Minibinder variants against a T7SS effector LXG polymorphic toxin

The target was a T7SS effector LXG polymorphic toxin from Eubacteriales.

Target sequence: MKLLPMGIGGDVHEGALCKRLHIYIDKTISQLEQIHTQVKNIQKSIEAIIALEDAFKGKTANSIRTFYQEVHMPFLLFLEGFIMN

Starting binder sequence: NKELIKIIKKNLKELKKLLKSPSATKEQKEAVKELDYVVKKDEELDKFIEENEGDLSDKQKKIVDELESSIFELYIDIAKFLIKELKLQIILN

Backbone model:
């Protein structure tokens, strides 16, 4: 009965697989850290635009401010929960 | 911004295909649902801004444009992360 070349591949492949898994995990962690930083920076930018009364005022600006508060901020908070867990 | 919107919509289409796999988790399905919603709402915002462009100063328009670009870049990065994760889950199963 022929088996897949798992025996030979398993021995050499196990060492290379561990190294590739480690690299994958490191890249994934770095990706998530970058995304988390982006989320925090964007939250700060939205909070800043919401707090701008003189430089960002008027009927249209207020509608945009409300949109960021009601749409993007809740999603960014959702993303923090998703990423951190 | 129109180019970024096109990219995110392409990635969302790919995500929706990948979610048909039984390997997709409840959390991944929820994340894609939420992402799809906010992208659709932001398209409504873009239309609103275009229709009311005369009411915004150049400075105000610049503030919004920069923020919108940053937001869509984040959403693209989220979508790409999810695509990578789902593809790996499908392969491992």
């Amino acid at each position: 009965m022929k088996l897949l070349p798992m025996g030979i591949g398993g021995d050499v492949h196990e060492g290379a697989l561990c190294k590739r898994l480690h690299i994958y995990i490191d890249k994934t962690i770095s990706q998530l850290e970058q995304i988390h930083t982006q989320v925090k920076n964007i939250q700060k930018s939205i909070e800043a635009i919401i707090a701008l009364e003189d430089a960002f005022k008027g009927k249209t600006a207020n509608s945009i401010r409300t949109f960021y508060q009601e749409v993007h901020m809740p999603f960014l908070l959702f993303l923090e929960g998703f990423i951190m867990n | 911004n129109k180019e970024l919107i096109k990219i995110i919509k392409k990635n969302l289409k790919e995500l929706k295909k990948l979610l048909k796999s039984p390997s997709a988790t409840k959390e991944q399905k929820e994340a894609v649902k939420e992402l799809d919603y906010v992208v659709k709402k932001d398209e409504e915002l873009d239309k609103f801004i275009e229709e009311n462009e005369g009411d915004l100063s150049d400075k105000q328009k610049k503030i919004v444009d920069e923020l919108e670009s940053s937001i869509f870049e984040l959403y693209i990065d989220i979508a790409k992360f999810l695509i990578k994760e789902l593809k790996l889950q499908i392969i491992l199963n």

Binding was never measured; every structure and outcome here is a computed prediction.

1. The first variant put valine in place of Ile49 and leucine in place of Asp77 in the starting binder. Ile49 had rested on target Ile64, and Asp77 had hydrogen-bonded to target Gln34 and Gln38. The mutations kept predicted affinity about the same, so the starting design remained the current lead. Val49 still reached target Ile64 and Leu77 lay against target Gln34, suggesting that the aspartate's hydrogen bonds were replaceable.

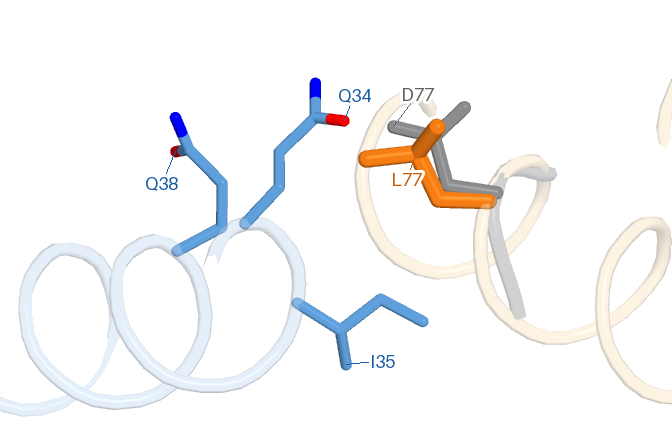
Leucine in place of Asp77 near target Gln34, Ile35 and Gln38, with the old side chain gray, the new one orange and target residues blue. Here and below, any dashes link polar atoms that lie close in one sampled model; the description keeps to bonds found in a majority of the models.

2. Aspartate went in place of Glu34, which had touched target Phe75 and Phe78, and tyrosine in place of Leu45, which had touched target Phe67. Predicted affinity after these mutations was essentially unchanged, and neither was kept. Asp34 reached only target Phe75, while Tyr45 added packing on target Ile64 and hydrogen bonds to target Ser63 and the nearby backbone. Binder Lys41 lost its contacts, so gains and losses may have cancelled.

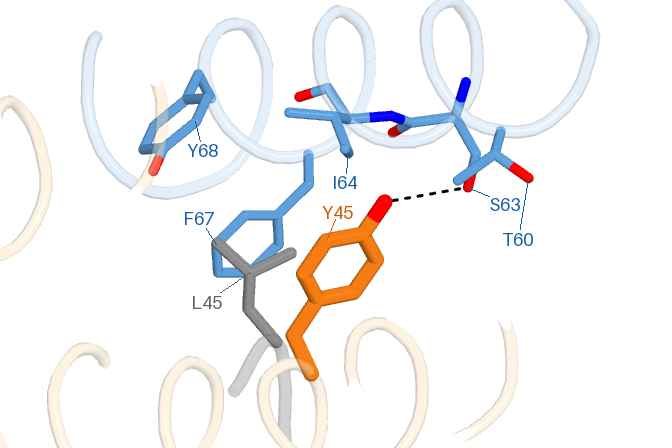
Tyrosine in place of Leu45, with target Ser63, Ile64 and Phe67.

3. This variant had tyrosine in place of Gln60 and serine in place of Ile63. Gln60 had touched target Phe56 and hydrogen-bonded to the target backbone at Ala55 and Lys57; Ile63 had leaned on target Ile49. After the mutations, modelled affinity was about the same, and the current lead stayed. Ser63 only grazed target Ile49, but Tyr60 settled against target Ile49, Leu52 and Ala61, perhaps making up for the lost interactions with its broad ring.

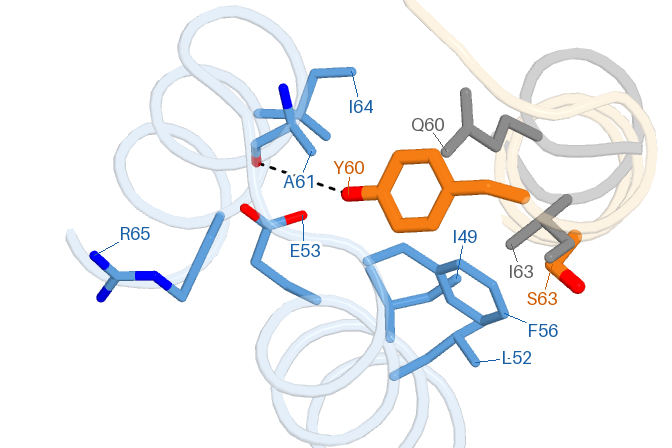
Tyrosine in place of Gln60 and serine in place of Ile63, with target Ile49, Leu52, Phe56 and Ala61.

4. Methionine went in place of Glu30 and leucine in place of Glu34. Both glutamates had lain against target Phe78, and Glu34 also against target Phe75. The pair was predicted to leave the binder holding the target far less tightly, and was dropped. The variant could not be placed reliably on the target, so no contacts explained why hydrophobic side chains fared poorly beside these aromatic rings.

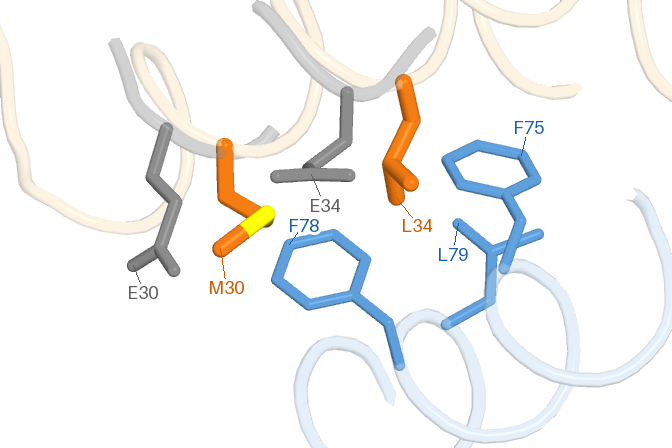
Methionine in place of Glu30 and leucine in place of Glu34, overlaid on the current lead's pose near target Phe75 and Phe78.

5. The binder's third helix received aspartate in place of Glu68, valine in place of Ser70 and glutamate in place of Asp77. Glu68 had hydrogen-bonded to target Tyr68, Ser70 had touched target Ile42, and Asp77 had bonded to target Gln34 and Gln38. These mutations held computed affinity roughly level and were not retained. Val70 still met target Ile42, but Asp68 hardly reached target Tyr68 and Glu77 had no lasting partner, suggesting that the lost hydrogen bonds mattered little.

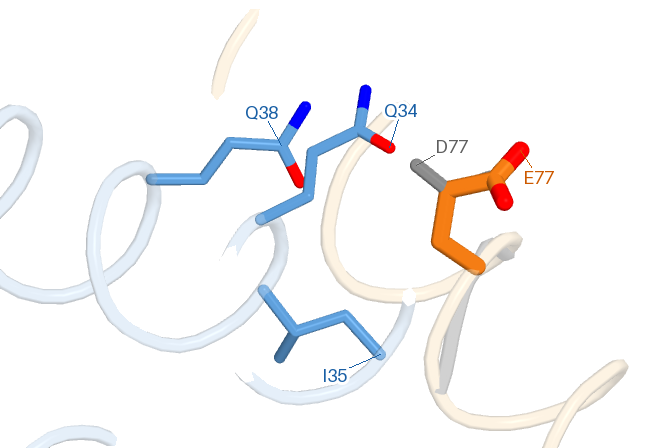
Glutamate in place of Asp77, with target Gln34, Ile35 and Gln38.

6. Tryptophan went in place of Glu34, which had packed against target Phe75 and Phe78, and serine in place of Asp55, which had hydrogen-bonded to target Thr60. Predicted affinity after the pair was greatly reduced, and the current lead stood. No dependable bound arrangement emerged. As in variant 4, position 34 had lost its acid, whereas aspartate had been tolerated in variant 2. A charge there may be useful, although that position never changed alone.

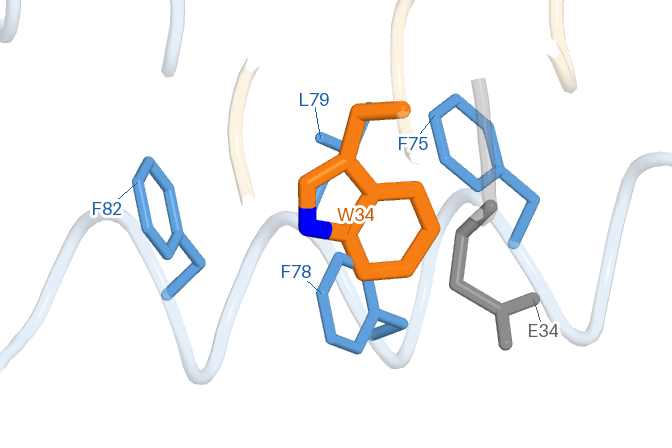
Tryptophan in place of Glu34, overlaid on the current lead's pose near target Phe75, Phe78 and Phe82.

7. This variant carried tyrosine in place of Phe48, isoleucine in place of Leu67 and histidine in place of Ser70. Phe48 had covered target Thr60, Ser63 and Ile64; Leu67 had met target Ile46, Ile49 and Tyr68; Ser70 had touched target Ile42. Afterward, expected affinity was about the same, and nothing was carried forward. Tyr48 traded target Ile64 for a hydrogen bond to target Ser63, Ile67 traded target Ile46 for Ser45, and His70 stayed on target Ile42. These exchanges apparently balanced.

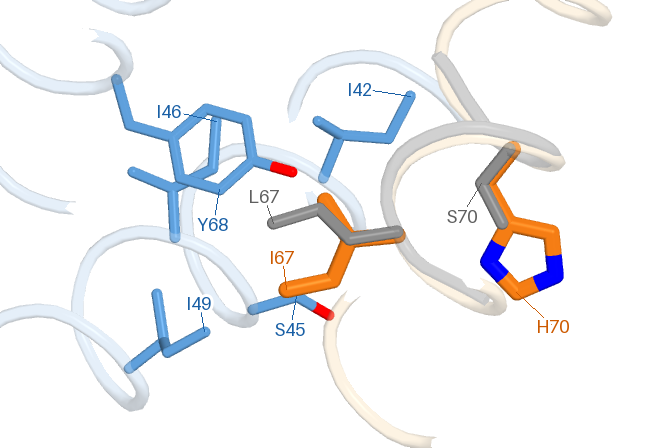
Isoleucine in place of Leu67 and histidine in place of Ser70, with target Ile42, Ser45, Ile49 and Tyr68.

8. Isoleucine went in place of Phe48, lysine in place of Leu74 and isoleucine in place of Leu88. Phe48 had contacted target Thr60, Ser63 and Ile64; Leu74 had sat among target Gln38, Val39 and Ile42; Leu88 had touched target Tyr24. In the prediction, the mutations left binding far weaker, and they were discarded. The modelled complex was too uncertain to show contacts. Burying lysine's charge against a largely nonpolar surface was a plausible cause, but so was losing the ring at binder position 48.

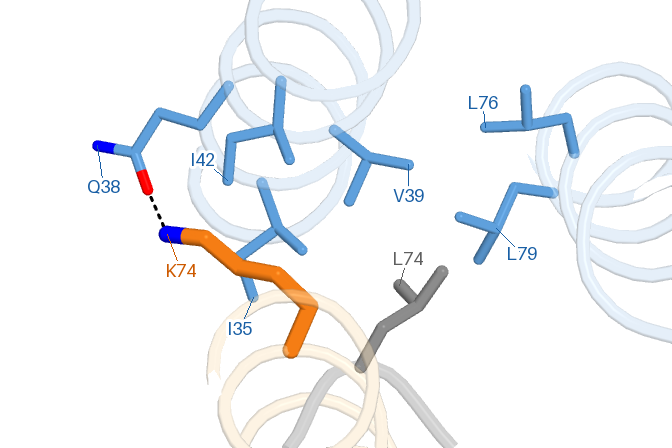
Lysine in place of Leu74, with target Ile35, Gln38, Val39 and Ile42.

9. The binder took arginine in place of Glu68, isoleucine in place of Phe81 and glutamate in place of Leu82. Glu68 had bonded to target Tyr68, Phe81 had covered target Gln31, Leu32 and Ile35, and Leu82 had met target Phe82. Together they lowered predicted affinity sharply and were rejected. Arg68 scarcely reached target Tyr68, Ile81 lost target Leu32, and Glu82 lay against target Phe82. Thinner packing and a charge beside an aromatic ring could both have contributed.

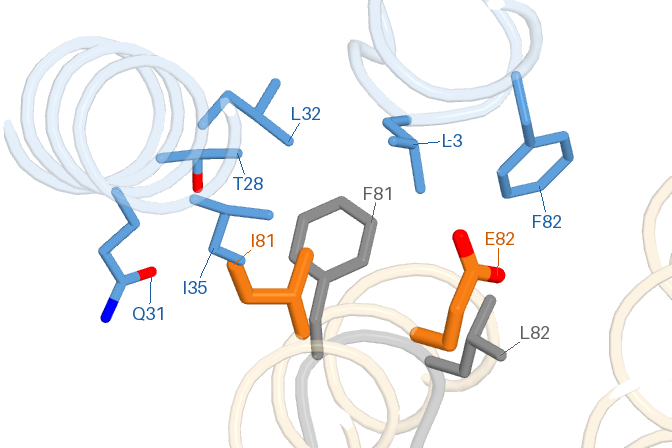
Isoleucine in place of Phe81 and glutamate in place of Leu82, with target Gln31, Leu32, Ile35 and Phe82.

10. Tyrosine went in place of Val38 and alanine in place of Tyr75. Val38 had touched target Val71 and Phe75, while Tyr75 had packed against target His72 and Phe75 and hydrogen-bonded to the histidine. Computed affinity after these mutations was much reduced, so the current lead stayed. Ala75 made no stable contact, Tyr38 touched only target Phe75, and binder Leu35 lost that ring. The new tyrosine may have crowded the site or failed to fill the space left by the old one.

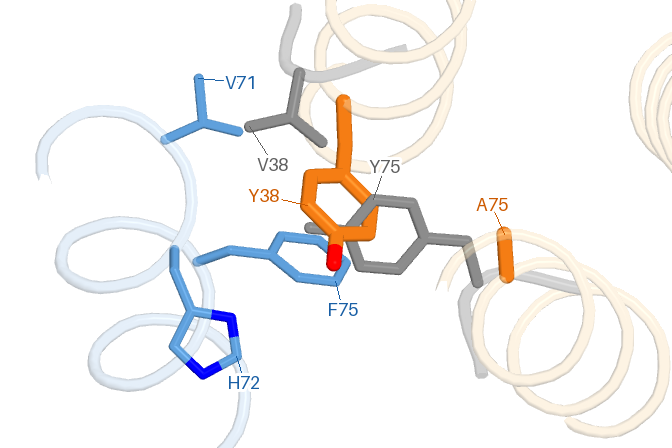
Tyrosine in place of Val38 and alanine in place of Tyr75, with target Val71, His72 and Phe75.

11. This variant had valine in place of Ala31, which had faced target Phe78 and Phe82, and asparagine in place of Asp77, which had bonded to target Gln34 and Gln38. After the mutations, predicted affinity was higher, and the variant became the current lead. Val31 met the same rings, Asn77 kept the bond to target Gln38, and binder Leu74 gained target Ile35. Fuller packing by valine or removal of the aspartate's charge might have helped; the effects were not separated.

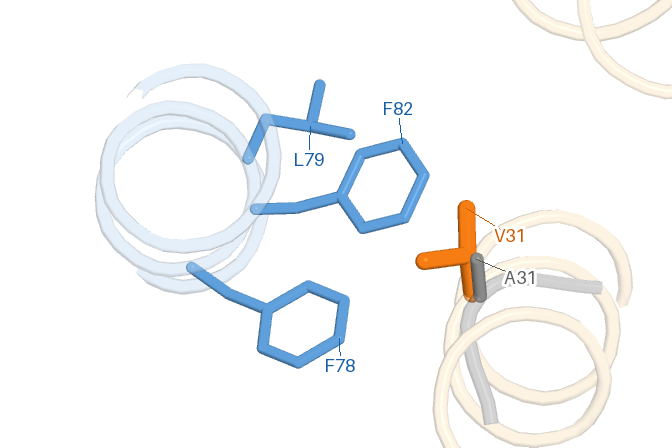
Valine in place of Ala31, with target Phe78, Leu79 and Phe82.

12. Lysine went in place of Ser70, which had touched target Ile42, and leucine in place of Ile78, which had touched target Ile35 and Leu79. The pair was expected to leave the binder holding the target more tightly, and both joined the current lead. Lys70 lay along target Ile42, and Leu78 contacted target Phe75 and Leu79. Lysine's long nonpolar stem, leucine's different branching, or both may have improved the fit.

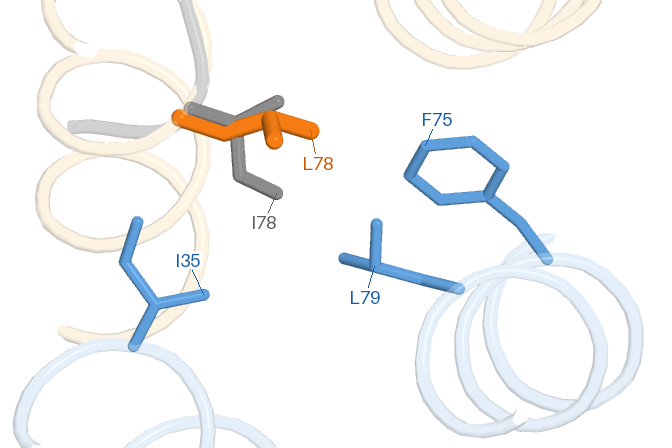
Leucine in place of Ile78, with target Ile35, Phe75 and Leu79.

13. Toward the binder's C-terminus, glutamine went in place of Glu85, which had no consistent target partner, and isoleucine in place of Leu88, which had rested on target Tyr24. The mutations kept modelled affinity about where it was, and neither was adopted. Gln85 remained unengaged and Ile88 still met target Tyr24, as might be expected of conservative changes at the interface's edge.

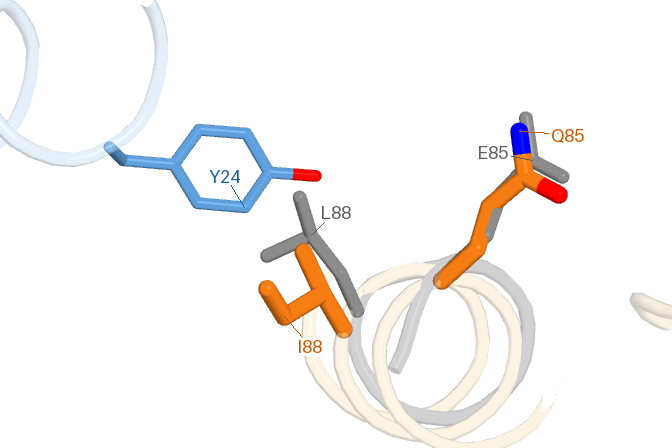
Glutamine in place of Glu85 and isoleucine in place of Leu88, with target Tyr24.

14. This variant put leucine in place of Asp42 and phenylalanine in place of Leu78. Asp42 had touched target Phe67 and hydrogen-bonded to target His72; Leu78 had met target Phe75 and Leu79. Predicted affinity after the pair was reduced, and the current lead was retained. Leu42 touched target His72 without a hydrogen bond, while Phe78 exchanged target Phe75 for Phe82. Either the histidine's loss of a polar partner or the added bulk could have been responsible.

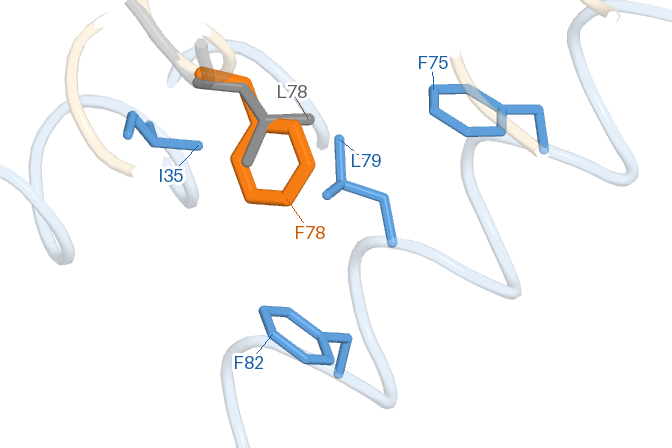
Phenylalanine in place of Leu78, with target Ile35, Phe75, Leu79 and Phe82.

15. Phenylalanine went in place of Leu45, serine in place of Asn77 and isoleucine in place of Lys84. Leu45 had touched target Phe67, Asn77 had bonded to target Gln38, and Lys84 had met target Tyr24 and bonded to target Gln31. Afterward, computed affinity was much the same, and none was kept. Phe45 added target Ile64 and Tyr68, Ser77 preserved the hydrogen bond, and Ile84 shifted to target Lys27. Contacts lost by binder Lys41 and Asn52 may have offset the extra packing.

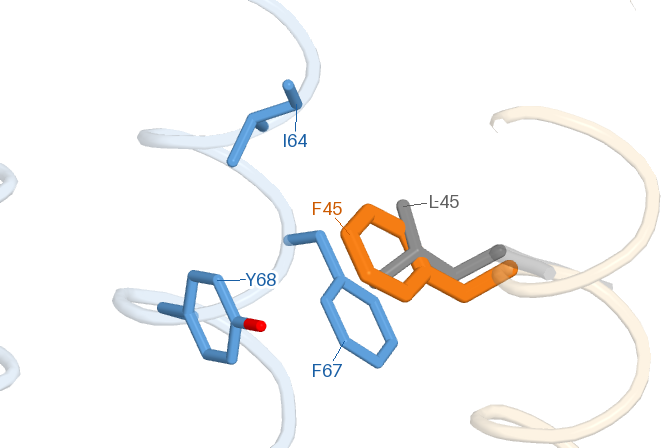
Phenylalanine in place of Leu45, with target Ile64, Phe67 and Tyr68.

16. The binder received leucine in place of Glu68, which had bonded to target Tyr68, and aspartate in place of Glu73, which had only brushed target Gln38. The pair was predicted to leave binding about as tight, and the current lead stood. Leu68 found no steady partner, while Asp73 hydrogen-bonded to target Gln38. The new bond may have replaced the old, or neither may have counted for much.

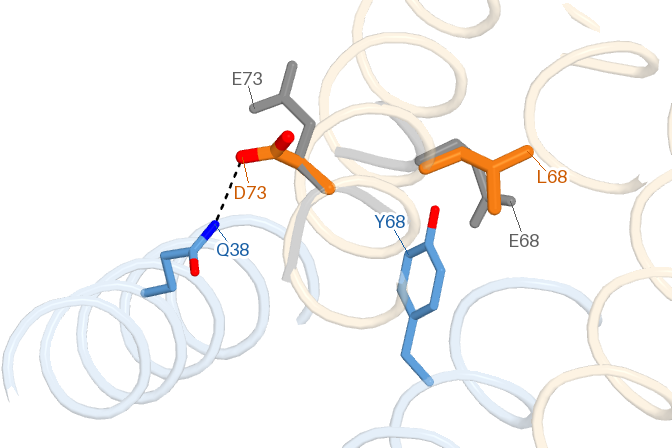
Leucine in place of Glu68 and aspartate in place of Glu73, with target Gln38 and Tyr68.

17. Serine went in place of Glu68, arginine in place of Lys84 and isoleucine in place of Leu88. Glu68 had bonded to target Tyr68 and Lys84 to target Gln31, while Lys84 and Leu88 had both touched target Tyr24. The mutations raised predicted affinity, and all entered the current lead. Ser68 had no lasting contact, Ile88 stayed on target Tyr24, and Arg84 lay against target Lys27 and hydrogen-bonded to target Thr28. Arginine's reach may have suited this site, but packing also shifted elsewhere, and no mutation was tested alone.

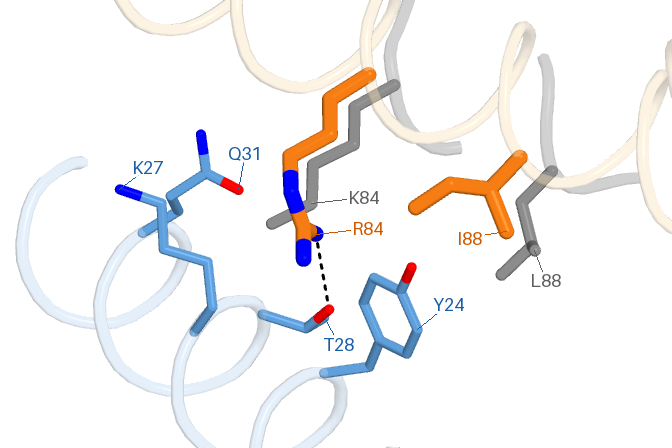
Arginine in place of Lys84 and isoleucine in place of Leu88, with target Tyr24, Lys27, Thr28 and Gln31.

18. This variant had leucine in place of Ile71, which had touched target Ile42 and His72, and phenylalanine in place of Leu78, which had touched target Leu79. Modelled affinity after the pair was reduced, and both were dropped. Leu71 added target Tyr68 and Leu76, and Phe78 added target Phe82, but binder Asp55 and Gln60 lost hydrogen bonds to the target backbone. Together with variant 14, this hinted that a ring at binder position 78 disturbed the fit, without isolating it.

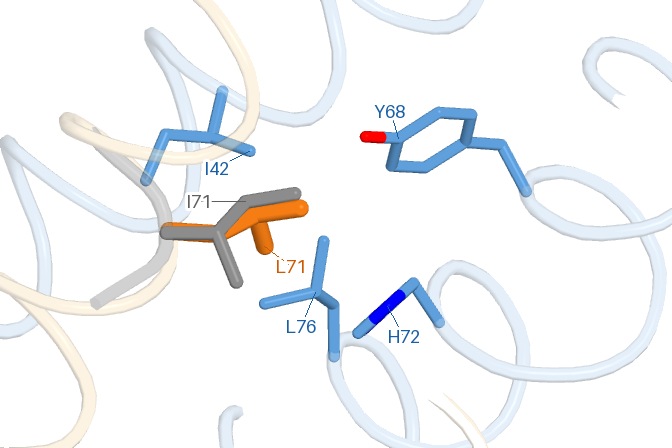
Leucine in place of Ile71, with target Ile42, Tyr68, His72 and Leu76.

The best design overall was variant 17, which carried Val31, Ser68, Lys70, Asn77, Leu78, Arg84 and Ile88. It was predicted to bind far better than the starting design, with a confidently modelled interface.

Final binder sequence: NKELIKIIKKNLKELKKLLKSPSATKEQKEVVKELDYVVKKDEELDKFIEENEGDLSDKQKKIVDELSSKIFELYINLAKFLIRELKIQIILN

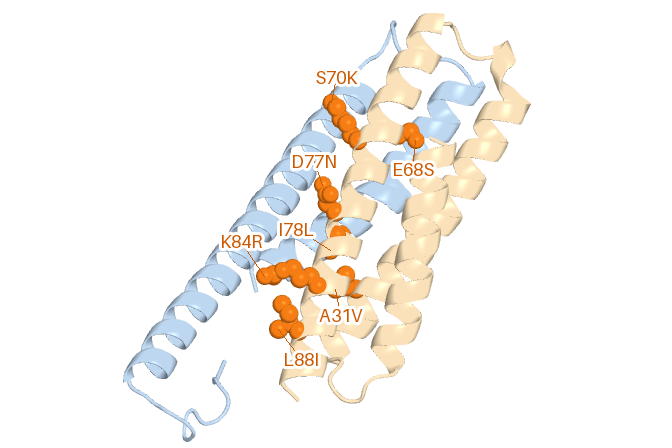
The whole final complex, with the target pale blue, the binder pale orange and side chains that differ from the start as orange spheres.

The predictions favored a largely hydrophobic face along the binder's second and third helices. Binder Val31 and Val38 met target Phe75, Phe78 and Phe82, while binder Leu67, Ile71, Leu74 and Leu78 covered the aliphatic surface around target Ile42, Ile49 and Leu79. Every favored design kept aromatic rings at binder positions 48, 75 and 81 and an acid at 34. Hydrogen bonds completed the best interface, linking Asp42 to target His72, Asp55 to target Thr60, Lys70 to target Ser45, Asn77 to target Gln38 and Arg84 to target Thr28. Binder positions 45, 68, 70 and 77 accepted varied side chains.

The changes to avoid were all inferred from combined mutations. On the binder, the predictions disfavored hydrophobic replacements at 34 or 42, charges at 74 or 82, smaller side chains at 48, 75 or 81, and bulky rings at 38 or 78.